Target, protein E6 of human papillomavirus 4: MADGRPATLDDFCRRFDISFFDLRLTCIFCSHTVDLADLALFYLKKLSLVFRGNCYYACCSECLRLSALFEQENYFQCSIKAVHLEEIAQKKIKEICIRCICCLRLLDIVEKLDLLYSDETCYLIRGLWRGYCRNCIRKQ

Starting minibinder: NERMKKKSEVWRRYILYREEGNPDVEKAGEELKEYFNEEELKIFAEITGEEDMSKEEYQKILELLSKQ

Predicted complex (target, then binder):
Amino acid sequence: MADGRPATLDDFCRRFDISFFDLRLTCIFCSHTVDLADLALFYLKKLSLVFRGNCYYACCSECLRLSALFEQENYFQCSIKAVHLEEIAQKKIKEICIRCICCLRLLDIVEKLDLLYSDETCYLIRGLWRGYCRNCIRKQ
Amino acid sequence: NERMKKKSEVWRRYILYREEGNPDVEKAGEELKEYFNEEELKIFAEITGEEDMSKEEYQKILELLSKQ
């Protein structure tokens, strides 16, 4: 299933024998070419390519930020204290995927533990957990 | 194609209005919602690689909130 089409930039580059620096990928939202800096961020955030109309798309960082904001504004469901997450998910915090509510970066284990032990709030948006990452917490 | 171009146009207008503080941003957001159907919402999930929350998780959330 996943082996049929590459989902990550690593797989894409490997399967099509393309250097990362030669990538020319269009943003699925704004239709502009995603520059290399934004492709690097796409990779670091472990985001997945989208396949539509026989083409692969990425997402530029500005559209990603704005899509997060759009989801927050339109699909917010509830907020809870992070201390409740492990009971809800029936998993340890390190196994719970939480992306930043602002920039969609994956929270690392230190950030997730900070949520738990600092009595922080998590947000349920379109069925997905969000919290502030260390880079975005000051915007709270 | 033409549908793809229209979606990008609506998206870019929403972005512009939001950055400007344009009073029509709410209307632009409603137009954007009209273009975001089940298929387009899958794009958000696909980009992040996140799995849908289980029915058990939703039930536990409801139980927690009902105690508040």
């Amino acid at each position: 299933m996943a082996d049929g089409r590459p989902a990550t930039l690593d797989d894409f580059c490997r399967r099509f024998d393309i250097s990362f620096f030669d990538l020319r990928l269009t943003c699925i939202f704004c239709s502009h070419t995603v520059d290399l800096a934004d492709l690097a961020l796409f990779y670091l955030k472990k985001l997945s390519l989208v396949f539509r109309g026989n083409c692969y798309y990425a997402c530029c960082s500005e559209c990603l930020r704005l899509s997060a904001l759009f989801e927050q504004e339109n699909y917010f469901q509830c907020s809870i204290k992070a201390v409740h997450l492990e009971e809800i998910a029936q998993k340890k915090i390190k196994e719970i995927c939480i992306r930043c509510i602002c920039c969609l970066r994956l929270l690392d284990i230190v950030e997730k533990l900070d949520l738990l032990y600092s009595d922080e709030t998590c947000y349920l948006i379109r069925g997905l957990w969000r919290g502030y990452c260390r880079n975005c917490i000051r915007k709270q | 194609n033409e549908r793809m171009k229209k979606k990008s146009e609506v998206w870019r207008r929403y972005i512009l209005y939001r950055e400007e503080g344009n009073p029509d941003v709410e209307k632009a957001g409603e137009e954007l919602k009209e273009y975001f159907n089940e298929e387009e919402l899958k794009i958000f999930a696909e980009i992040t690689g996140e799995e849908d929350m289980s029915k058990e998780e939703y039930q536990k959330i409801l139980e927690l909130l009902s105690k508040q």

All structures and outcomes here are computed predictions, unverified by measurement.

## Round 1

Q: How does W11V+A45W+G49W in the binder affect binding?

A: Predicted binding is reduced. In helix 1, W11 lies against target F29, C30, C63, L66 and S67, while binder A45 and G49 only graze E6. The variant cannot be placed reliably. Losing the large ring or crowding the other sites could be responsible.

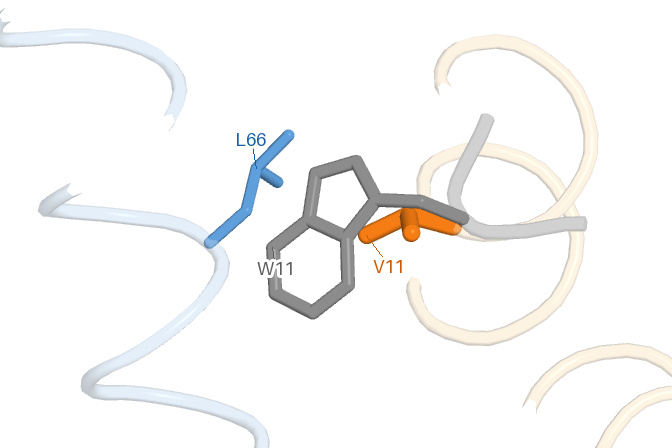
W11V near target L66, with the old binder overlaid on the new pose, the old side chain gray, the new orange and the target blue. Here and below, any dashes link polar atoms that lie close in one sampled model; the description keeps to bonds found in a majority of the models.

## Round 2

Q: Would ordering V25A give me a better binder?

A: No, an equivalent one is predicted. Neither side chain at this helix 2 position keeps contact with E6. The starting design stays.

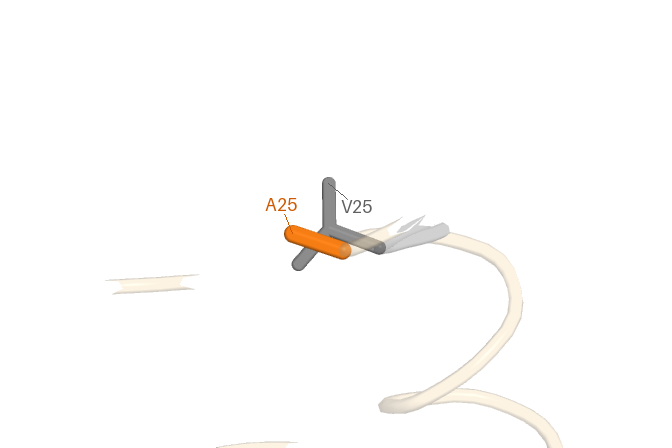
V25A, with no target residue near enough to draw.

## Round 3

Q: If the best design so far acquires T48E+E50A+M53S, which way does binding move?

A: Probably nowhere: the prediction is flat, and the set is not kept. At the end of helix 3, E48 gains salt bridges to target R126 and R130 but approaches the negative E71. In the binder's next loop, A50 gives up a bridge to R130, while S53 trades packing against target L124 and W129 for a backbone hydrogen bond to G127. Gains and losses may cancel.

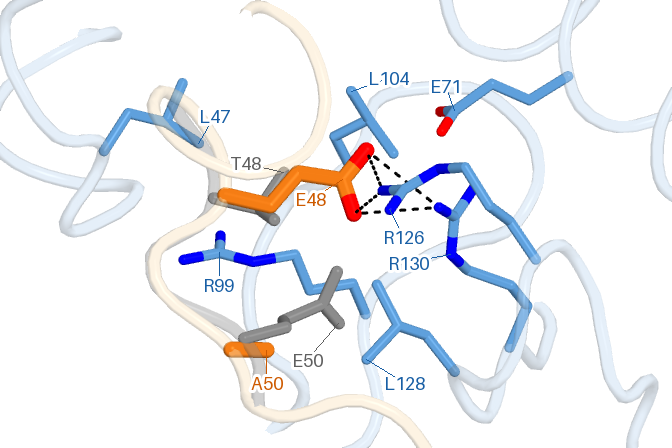
T48E+E50A among target E71, R99, R126, L128 and R130.

## Round 4

Q: Tighter or looser binding after F44D+E46T+Y58T?

A: Looser, as modelled, and the variant's position is uncertain. In helix 3, F44 rests against target F29, S67, F70, E71 and R126, and binder E46 pairs with target R52. Binder Y58 makes only glancing contact. Putting aspartate beside E71 and removing the salt bridge are both plausible costs.

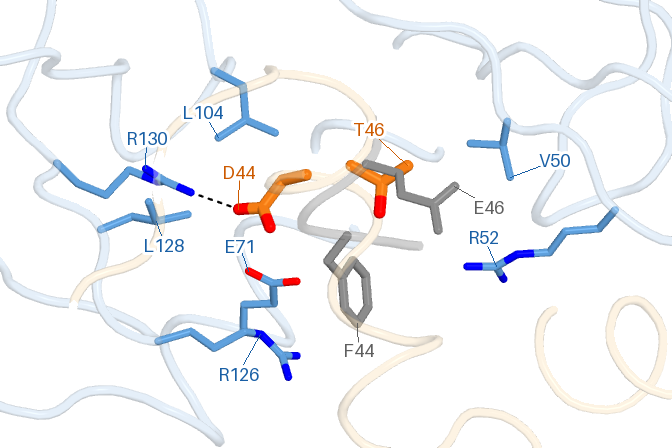
F44D+E46T with target V50, R52, E71 and R126.

## Round 5

Q: Is complex formation favoured or disfavoured by K60L?

A: Neither, by prediction, so K60 stays. In helix 4, leucine still touches target I88 but loses lysine's hydrogen bond to the E87 backbone. That bond may matter little, or be offset elsewhere.

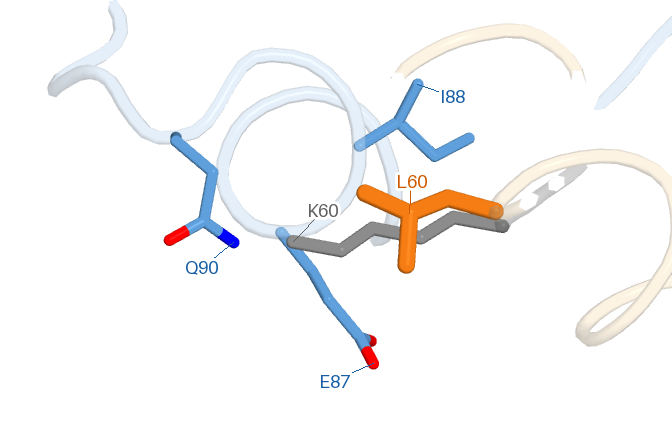
K60L beside target E87, I88 and Q90.

## Round 6

Q: What is the binding consequence of R12M+F44N+I47W?

A: Reduced binding is predicted, and no dependable arrangement emerges. Beforehand, binder R12 hydrogen-bonds to target H32, and binder I47 nestles among target F29, L47 and V50. Tryptophan may be too bulky there, and asparagine too polar at 44, but the effects cannot be separated.

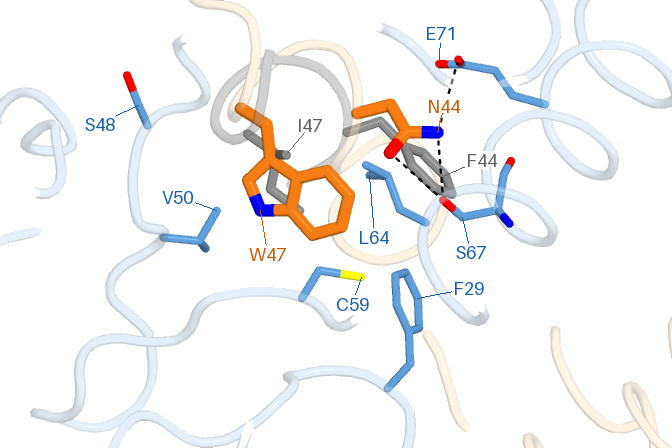
F44N+I47W near target F29, S48, V50, S67 and E71.

## Round 7

Q: Would ordering F44L give me a better binder than I have now?

A: Yes, a better one is predicted, and it becomes the best design so far. Leucine keeps target S67 and E71 while releasing F29, F70 and R126. Elsewhere, binder Y14, I15 and F36 gain contact with target L66, E62 and S67, respectively. A smaller side chain that remains hydrophobic may let the helices settle more comfortably.

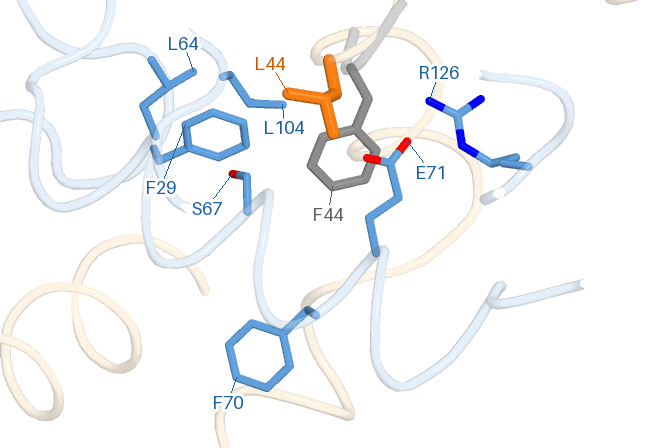
F44L amid target F29, S67, F70, E71 and R126.

## Round 8

Q: Suppose the best design so far acquires M4D: where does binding go?

A: Slightly upward in the prediction, and D4 is carried forward. Neither residue at this helix 1 site holds a lasting contact with E6 now, so contacts do not explain the gain.

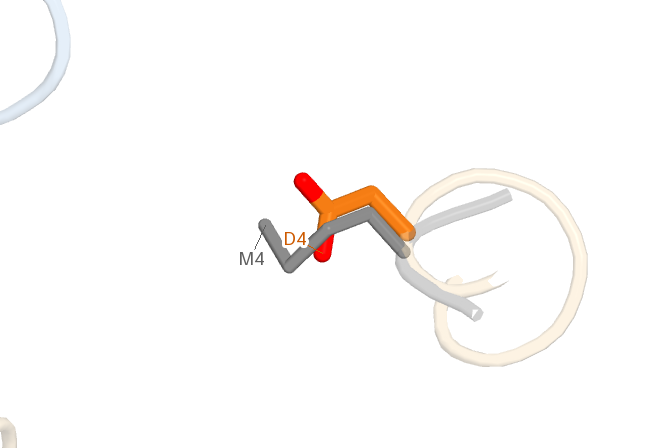
M4D, with no target residue within drawing range.

## Round 9

Q: Tighter or looser after I43M?

A: Looser binding is expected, so I43 stays. Both side chains reach from helix 3 to target I28 and F29. However, binder L32 leaves target L66 and F70, and binder E39 loses its salt bridge to target R52. Branched isoleucine may seat the helix better than flexible methionine.

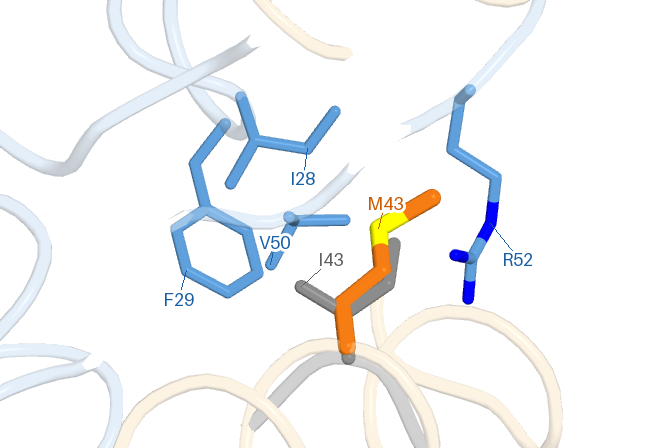
I43M beside target I28, F29, V50 and R52.

## Round 10

Q: Does V25A+L32F+T48I favour or disfavour complex formation?

A: Formation is predicted to be favoured, and all three replacements are kept. I48 preserves the backbone hydrogen bond and packing with target R99 and adds hydrophobic contact with L128. In helix 2, F32 meets target L66 and F70 as leucine does, but with a broader surface. V25A alone is neutral in round 2, which points toward the other two without distinguishing them.

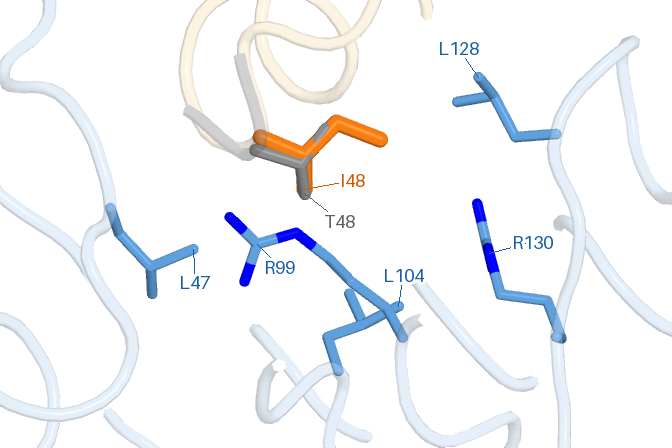
T48I among target L47, R99, L104, L128 and R130.

## Round 11

Q: What does S8F do to binding?

A: Predicted binding is greatly reduced, so S8 stays. This small helix 1 residue touches target C30 and hydrogen-bonds to S31. Phenylalanine loses that bond and reaches target C63, while binder W11 shifts off F29 and C63. The ring appears to displace the tryptophan.

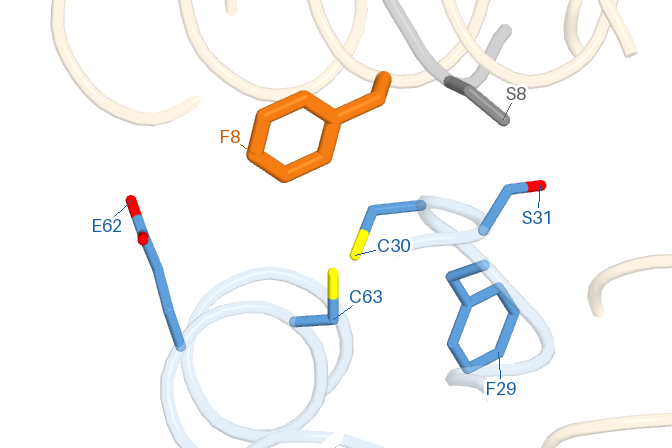
S8F against target F29, C30, S31 and C63.

## Round 12

Q: Would I get a better binder by ordering Y58F?

A: No, it is computed to be equivalent and is not adopted. Removing the hydroxyl from this helix 4 residue ends a hydrogen bond to target Q77, which apparently contributes little.

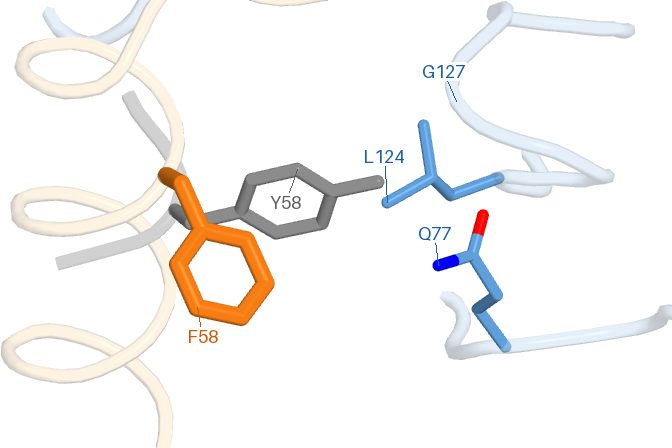
Y58F near target Q77, L124 and G127.

## Round 13

Q: If K33W+E39Q+L64F joins the best design so far, which way does binding move?

A: Sharply downward, by prediction, so the set is dropped. In helix 2, W33 adds target L69 to its F70 contact. Neutral Q39 in helix 3 forfeits the salt bridge to target R52. In helix 4, F64 keeps target H84 but exchanges I80 for I88. The lost charge pair or the extra bulk may be to blame.

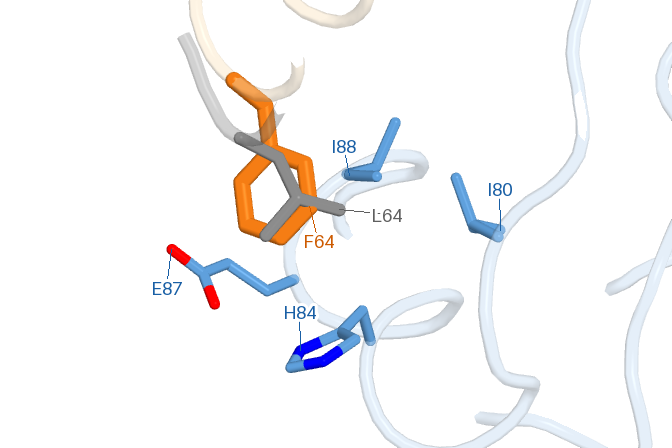
L64F beside target I80, H84, E87 and I88.

## Round 14

Q: Tighter or looser with I43E+E50D+L64N?

A: Looser, as modelled, and none is kept. E43 retains target I28 and F29 and gains a salt bridge to R52. But the shorter binder D50 loses target C97 and the bridge to R99, while binder N64 swaps packing against target I80 and H84 for a hydrogen bond to the I88 backbone. The new polar bonds seem not to repay those losses.

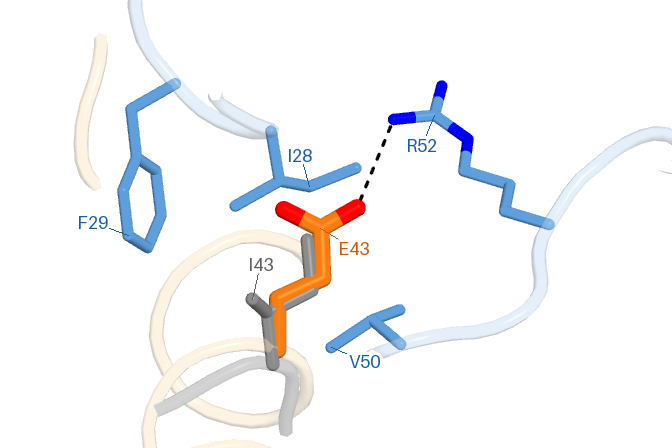
I43E with target I28, F29, V50 and R52.

## What this target wants

The best design overall carries M4D+V25A+L32F+F44L+T48I and is predicted to bind far better than the start, with a confidently modelled interface.

Final sequence: NERDKKKSEVWRRYILYREEGNPDAEKAGEEFKEYFNEEELKILAEIIGEEDMSKEEYQKILELLSKQ

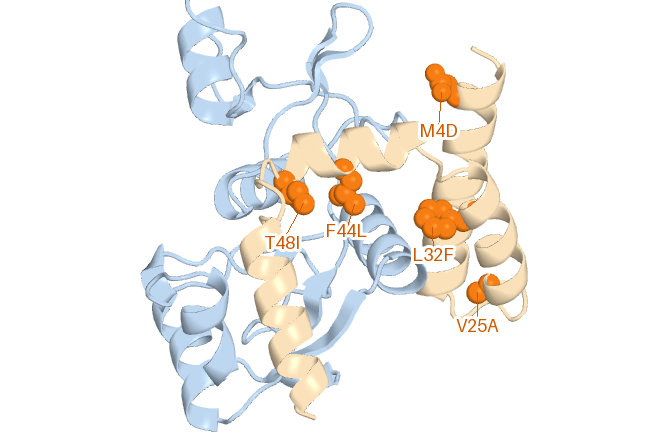
The final complex, target pale blue and binder pale orange, with side chains changed from the start as orange spheres.

The predictions favour broad hydrophobic coverage. Binder W11, I15 and F32 cover the target patch formed by F29, C63, L66 and F70, with small, polar S8 alongside them. Helix 3 suits branched aliphatic side chains: I43 and I47 around target F29, L44 against target S67 and E71, and I48 against target L128. Binder M53, I61 and L64 extend the interface across target W129, I88 and I80, while binder glutamates 39, 46 and 50 pair with target R52 or R99.

The predictions argue most directly against a bulky ring at binder position 8 and methionine at 43. Combined replacements also caution, less conclusively, against shrinking W11, making 44 polar, enlarging I47, neutralising E39 or replacing L64 with an aromatic or polar residue.